User: An arginine on a loop between two strands marks this site on YtrA, a helix-turn-helix transcriptional repressor from Spirochaetota. What surrounds it, and how is this minibinder judged?

Target: MQFNTLSPIYLQIAQYMHDLILNRVWNDGERIPSVRDMAMELEVNPNTVIRTYALLQDEGTLENQRGIGYFTAKDARSLVLKQRRERFFKKEVPALLSTMETLGLTMEDLQKYAEHSRQEGDDHEDKSQEE

Starting binder: MKVEDLSEQERAFFILIYLGGSLTEEQRAELERLVEEYEREHGKIKNPARLFDDLSDEELDELYAEIEREYLQ

Predicted starting complex, target first:
């Protein structure tokens, strides 16, 4: 895993773990690495991993079985998906709509932009995102 | 809270969190006895990692080093 310098590492790990759950790399009810093993795998300070695991356990996406390890919750994927959708509509959509109003943009404009992006077909062209 | 302020029982929670399944059966049994003792006094702990929220990164690093020496040497 590679970390950027723009956001705190523990939040990037939380997002990474949410993505593993959403993509079924980790299934519901599955054992995940210990704090020590995760810290070694990601090459991060274990303090960061403990903080992340504590956060995800508070969310209900992880469970600790004492003496055995950490596990994804039985409903982990549905919880993460619900949280991701709630954040999208509560934070991201309103911010987007506010910006669109300021710029005089409509849903049709977004659709045309999305279609233009697909026509460029440049997953490897990094200049396309500067608009 | 300081590392020195952690009880033997609180340290046991930390060791179980940090090492997980890397412990021998004998090591796990002793640590589980200590956490059961803690829970008799304080109730069941749902998110034991939160017990260590007040420790600084430096204090946690010291604790990791002690644990590595004791349990993985």
């Amino acid at each position: 895993m590679q970390f950027n310098t723009l956001s705190p590492i523990y939040l990037q790990i939380a997002q990474y773990m949410h993505d593993l759950i959403l993509n079924r790399v980790w299934n519901d009810g599955e054992r995940i690495p210990s704090v020590r093993d995760m810290a070694m795998e990601l090459e991060v300070n274990p303090n960061t991993v403990i903080r992340t695991y504590a956060l995800l356990q508070d969310e209900g996406t992880l469970e600790n079985q004492r003496g055995i390890g950490y596990f994804t919750a039985k409903d982990a994927r549905s919880l993460v998906l619900k949280q991701r959708r709630e954040r999208f509509f509560k934070k991201e959509v309103p911010a987007l709509l506010s910006t669109m109003e300021t710029l005089g943009l409509t849903m049709e404009d977004l659709q045309k932009y999305a279609e233009h992006s697909r026509q460029e077909g440049d997953d490897h062209e990094d200049k396309s995102q500067e608009e | 809270m300081k590392v020195e302020d952690l009880s033997e029982q609180e340290r046991a929670f930390f060791i179980l969190i940090y090492l997980g399944g890397s412990l021998t059966e004998e090591q796990r049994a002793e640590l589980e006895r200590l956490v059961e003792e803690y829970e008799r006094e304080h109730g069941k702990i749902k998110n034991p990692a939160r017990l260590f929220d007040d420790l600084s990164d430096e204090e946690l690093d010291e604790l990791y080093a002690e644990i590595e020496r004791e349990y993985l040497q």

Reply: That is the target's Arg66. The site also spans helical stretches around Arg36 and from Pro46 to Asp58. All structures and outcomes here are computed predictions, not measurements. Each mutant is compared with the reference, the best design so far.

User: The binder's Leu72, in its tail, rests against target Arg36. How would L72I change the interaction?

Reply: It likely wouldn't change it. Isoleucine keeps that contact, so the starting design remains the reference.

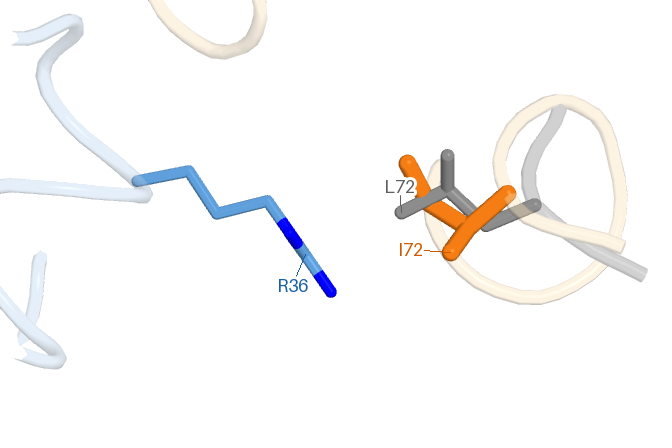
L72I beside target Arg36, with the old side chain gray, the new one orange and target residues blue. Here and below, any dashes link polar atoms that lie close in one sampled model; some don't hold up in repeat predictions, and the text doesn't count them.

User: Binder Tyr64, in helix 4, lies against target Pro46, Asn47 and Ile50 and hydrogen-bonds to that asparagine. Does Y64I hold on as well?

Reply: Yes, and far better in the prediction, making it the new reference. Ile64 touches only Pro46. A compact hydrophobic side chain may let the helix settle more comfortably, though the contacts alone don't explain the gain.

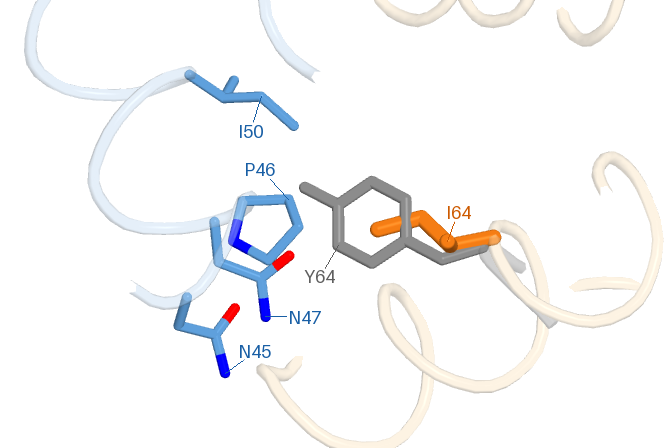
Y64I with target Asn45, Pro46, Asn47 and Ile50.

User: Binder Phe13 grazes target Arg66, while Asp57's backbone and Leu60 meet target Asn47. Is F13L/D57S/L60F enhancing, neutral or detrimental?

Reply: Neutral, as modelled. Leu13 stays peripheral, Ser57 hydrogen-bonds to target Asn47, and Phe60 additionally reaches Ile50, with no net benefit.

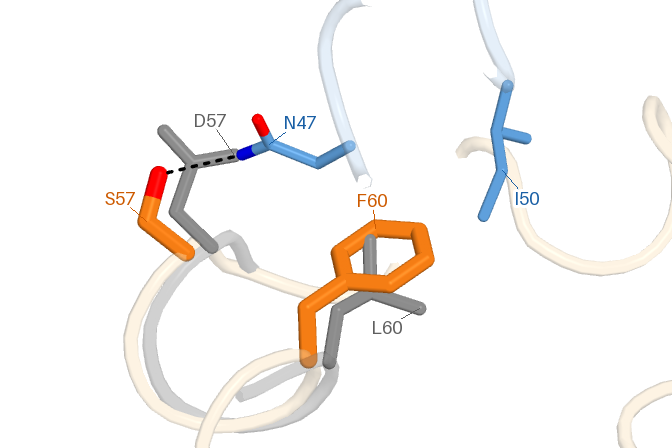
L60F and D57S near target Asn47 and Ile50.

User: Binder Ser22 has no lasting partner, Ala49 sits against target Ala54, and Leu60 against target Asn47. Does S22H/A49I/L60F make a weaker binder?

Reply: Yes, predicted binding is weaker. His22 hydrogen-bonds to target Asp37, Ile49 meets Ile50, Tyr53 and Ala54, and Phe60 again reaches Ile50. Crowding at binder position 49 is plausible, but no swap is isolated.

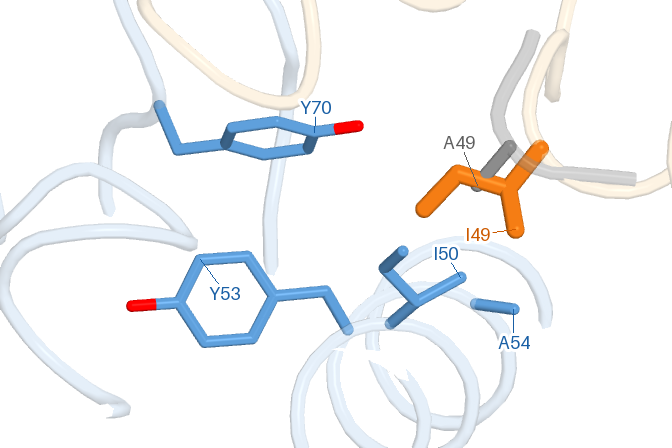
A49I among target Ile50, Tyr53, Ala54 and Tyr70.

User: Binder Phe13 skims target Arg66, Gly21 skims Arg31 and Ile68, and Ile64 contacts Pro46. How would F13Y/G21E/I64D change things?

Reply: It would be expected to weaken binding. Glu21 forms a salt bridge with target Arg31, but Tyr13 has no steady partner and Asp64 hardly reaches Pro46. Replacing a hydrophobic contact with a charge may be the cost, though the swaps come together.

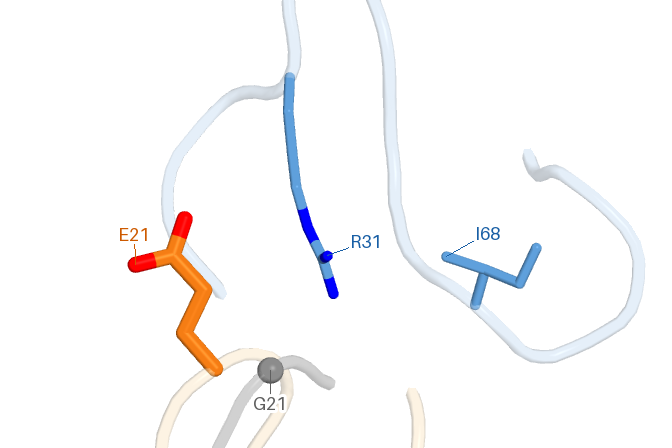
G21E beside target Arg31 and Ile68.

User: Binder Glu36, in helix 2, makes no consistent target contact. Does E36A hold on as well?

Reply: Yes, about as well in the model. Alanine also stays clear of the target, so there is probably little to lose.

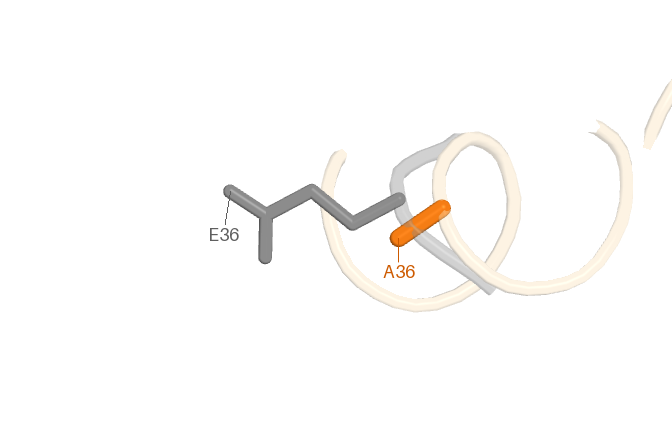
E36A, with no target residue close enough to draw.

User: Binder Leu60 leans on target Asn47. How would you classify L60K?

Reply: Computationally neutral. Lysine keeps the contact, presumably through its hydrocarbon stem, although binder Ile17 loses touch with target Tyr70.

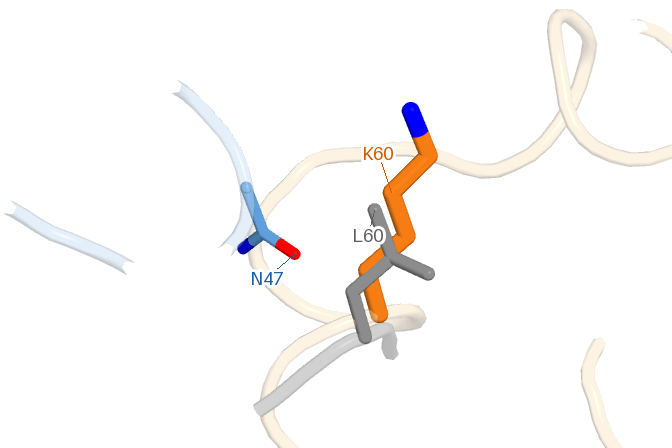
L60K beside target Asn47.

User: Binder Ala49, in helix 3, faces target Ala54. Does A49N weaken binding?

Reply: Yes, greatly, by prediction. Asn49 touches target Ile50 and Ala54 and hydrogen-bonds to Tyr70 and the Ile50 backbone. Those bonds apparently cannot pay for a larger, polar group in a snug spot. Ile49 also appeared in a losing mutant, consistent with limited room.

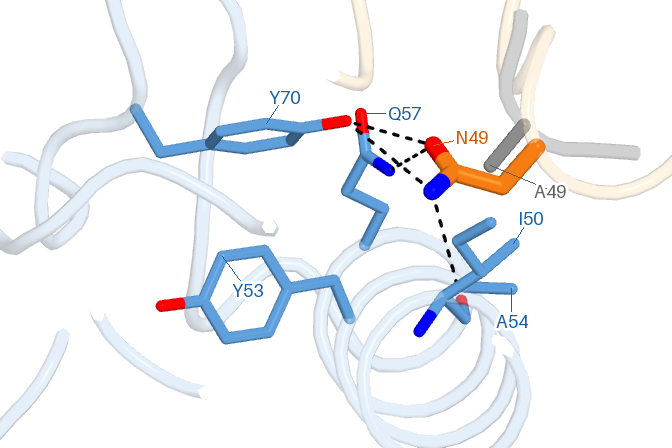
A49N among target Ile50, Tyr53, Ala54, Gln57 and Tyr70.

User: Binder Gly21, in a loop, brushes target Arg31 and Ile68. Glu68 salt-bridges to target Arg36, which Leu72 also touches. What would G21Y/E68D/L72Q do?

Reply: It would strengthen predicted binding, and it becomes the reference. Tyr21 lies against target Arg31, while Asp68 and Gln72 largely let go of Arg36, which binder Leu19 now contacts. The ring may add useful surface where glycine offered little, but the credit belongs to the set.

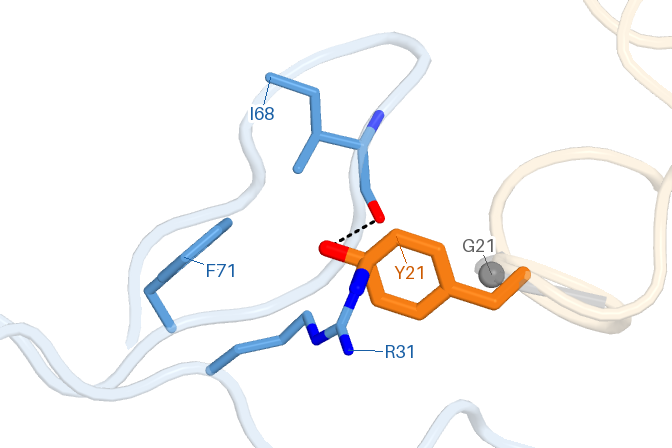
G21Y near target Arg31, Ile68 and Phe71.

User: With binder Leu19, in helix 1, against target Arg36, does L19Y hold on as well?

Reply: Yes, the model has it roughly level. Tyrosine keeps the contact, suggesting either side chain can lie along the arginine. Leucine stays.

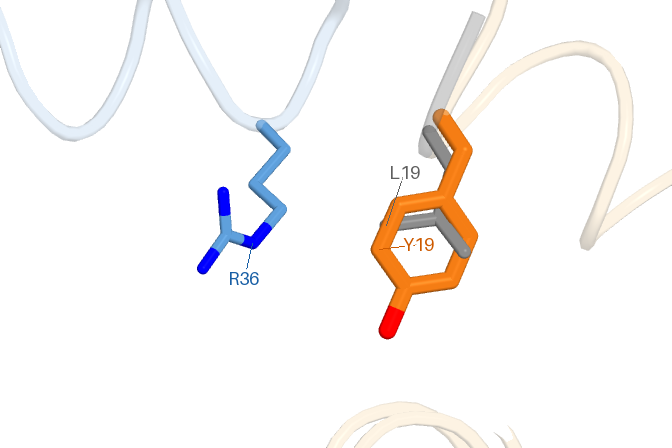
L19Y beside target Arg36.

User: Binder Arg50, in helix 3, covers target Ala54 and salt-bridges to Asp58. Is R50T enhancing, neutral or detrimental?

Reply: Strongly detrimental in the prediction. Threonine keeps neither contact, probably because it lacks both reach and positive charge.

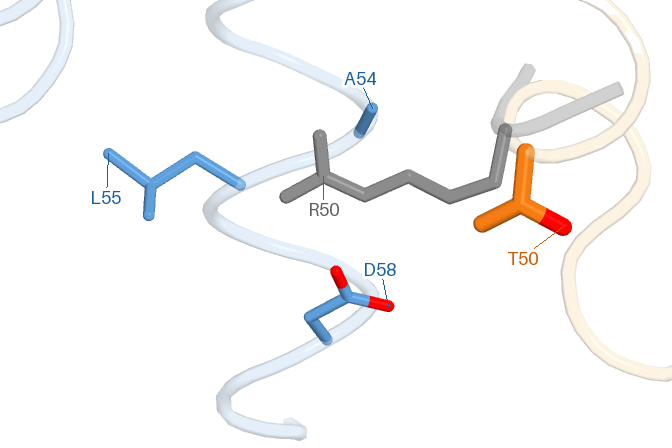
R50T opposite target Ala54, Leu55 and Asp58.

User: Binder Leu16 now sits against target Gly67. Does L16I make a weaker binder?

Reply: No, computed binding is essentially unchanged. The similarly sized isoleucine meets Gly67 too, so branching seems unimportant here.

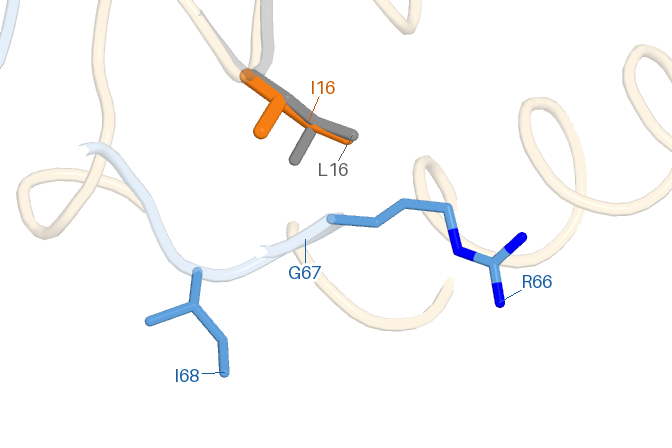
L16I near target Arg66, Gly67 and Ile68.

User: Back at binder Arg50, with its contacts to target Ala54 and Asp58, how would R50L change the interaction?

Reply: It would sharply weaken it, the model predicts. Leucine finds no stable partner, and binder Asn47 also loses its hydrogen bond to Asp58. Hydrophobic bulk seems no substitute for a long, charged side chain.

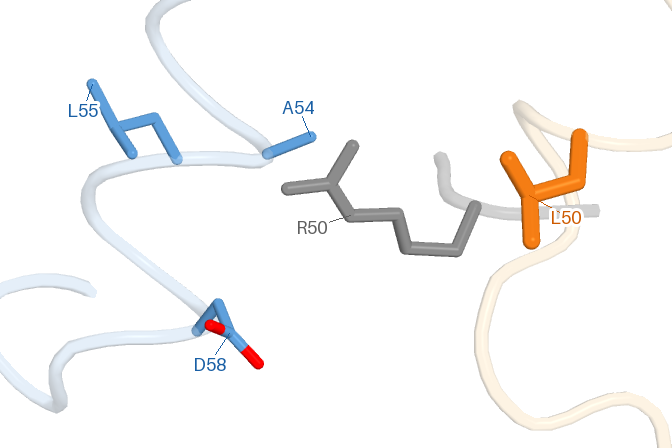
R50L opposite target Ala54, Leu55 and Asp58.

User: In this reference, binder Glu36 just brushes target Arg66. Does E36D hold on as well?

Reply: Yes, about equally, as predicted. Asp36 gains a salt bridge with Arg66, but an exposed ion pair competes with water and may add little. The reference stands.

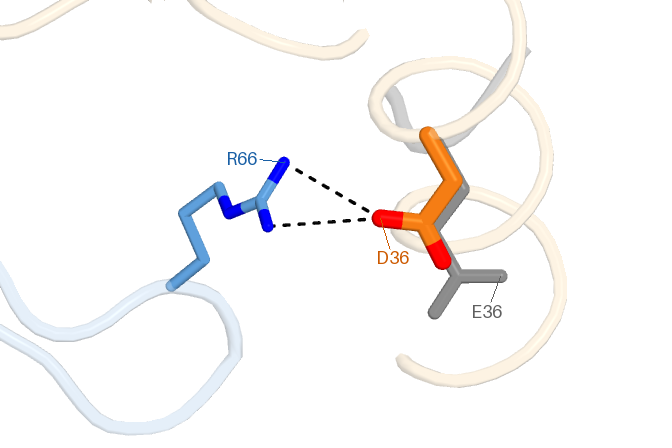
E36D beside target Arg66.

User: Binder Ile64 rests on target Pro46. How would you classify I64Y in this background?

Reply: Highly detrimental to predicted affinity. Tyrosine regains its contacts with target Asn47 and Ile50, hydrogen bonds included, while binder Asp61 loses its bond to that asparagine. The ring may disturb how helix 4 sits, matching the earlier preference for isoleucine.

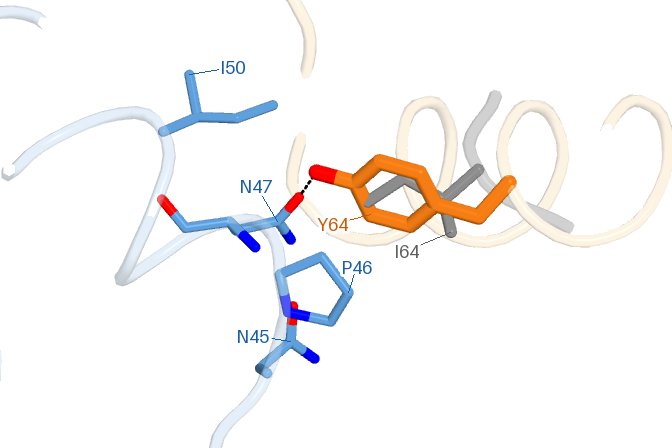
I64Y with target Asn45, Pro46, Asn47 and Ile50.

User: Binder Ile17 touches target Val35 and Tyr70, Lys46's backbone hydrogen-bonds to Gln57, and Arg50 engages Ala54 and Asp58. Does I17S/K46E/R50A weaken binding?

Reply: Yes, it is modelled as much weaker. The binder shifts, Glu46 and Ala50 lose the target, and Ser17 makes backbone hydrogen bonds with target Asn64 and Tyr70. Binder Tyr18 leaves target Val35 and Arg36. Losing Arg50 could suffice, given the earlier mutants, but the other swaps may contribute.

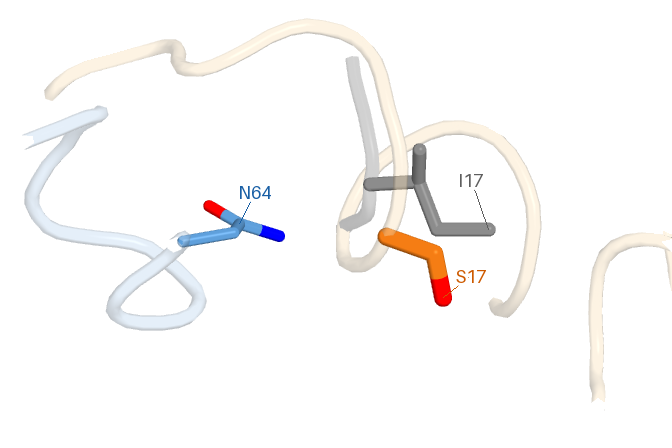
I17S near target Asn64, with the old binder laid onto the new pose.

User: How would I17V alone, at that helix 1 contact with target Val35 and Tyr70, change the interaction?

Reply: It would strengthen it in the prediction, giving a new reference. Valine keeps Tyr70 and releases Val35. Binder Leu16 now meets target Arg66, and Tyr21 reaches Pro33 and hydrogen-bonds to the Ser34 backbone. Trimming a methyl group may let these neighbours sit closer.

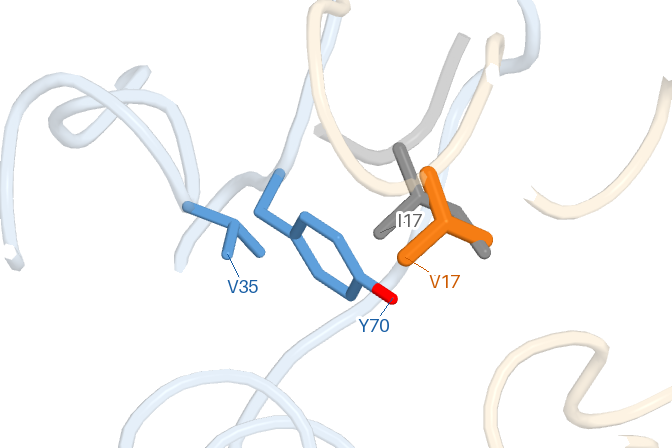
I17V beside target Val35 and Tyr70.

User: Binder Val17 touches target Tyr70, and Ile64 touches Pro46 and Asn47. Tyr21 spans target Arg31, Pro33, Ser34 and Asp37, hydrogen-bonding to Ser34, Asp37 and, through its backbone, Ile68. Does V17I/Y21D/I64Y hold on as well?

Reply: No, it is predicted to hold far less well. Ile17 and Tyr64 resume their former contacts, and Asp21 trades the tyrosine's network for a salt bridge with target Arg31. Both reversions are disfavoured on their own, so the aspartate's share is unclear.

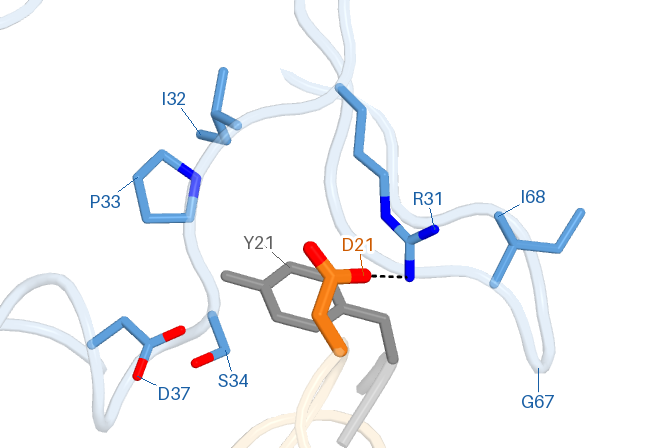
Y21D with target Arg31, Pro33, Ser34, Asp37 and Ile68.

User: Which design is best overall?

Reply: The one carrying I17V/G21Y/Y64I/E68D/L72Q. It has a confidently modelled interface and far better predicted binding than the start.

Final binder: MKVEDLSEQERAFFILVYLGYSLTEEQRAELERLVEEYEREHGKIKNPARLFDDLSDEELDELIAEIDREYQQ

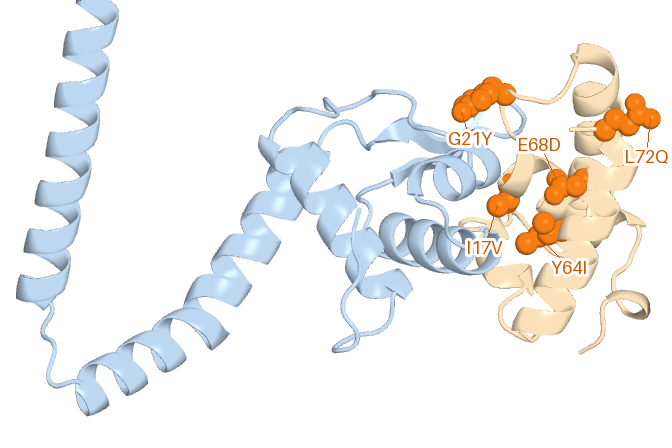
The final complex, with the target pale blue, the binder pale orange and side chains that differ from the start as orange spheres.

User: What does this target want from a binder?

Reply: The predictions favor arginine at binder position 50, reaching target Asp58, and a small alanine at 49 against Ala54. They favor compact hydrophobic side chains elsewhere: isoleucine at 64 on target Pro46 and valine at 17 on Tyr70. Tyrosine at 21 covers the patch from target Arg31 to Asp37, though its benefit is never isolated.

Binder Tyr18 against target Val35, Arg36 and Pro46, Glu39 paired with Arg66, and Asp61 bonded to Asn45 and Asn47 also form part of the interface, but go untested. Binder positions 16, 19, 36, 60 and 72 tolerate the single swaps tried.

The predictions argue against tyrosine at 64, a larger polar residue at 49, and short, uncharged replacements for Arg50. Extra hydrogen bonds or salt bridges do not reliably help here, and fit appears to matter more.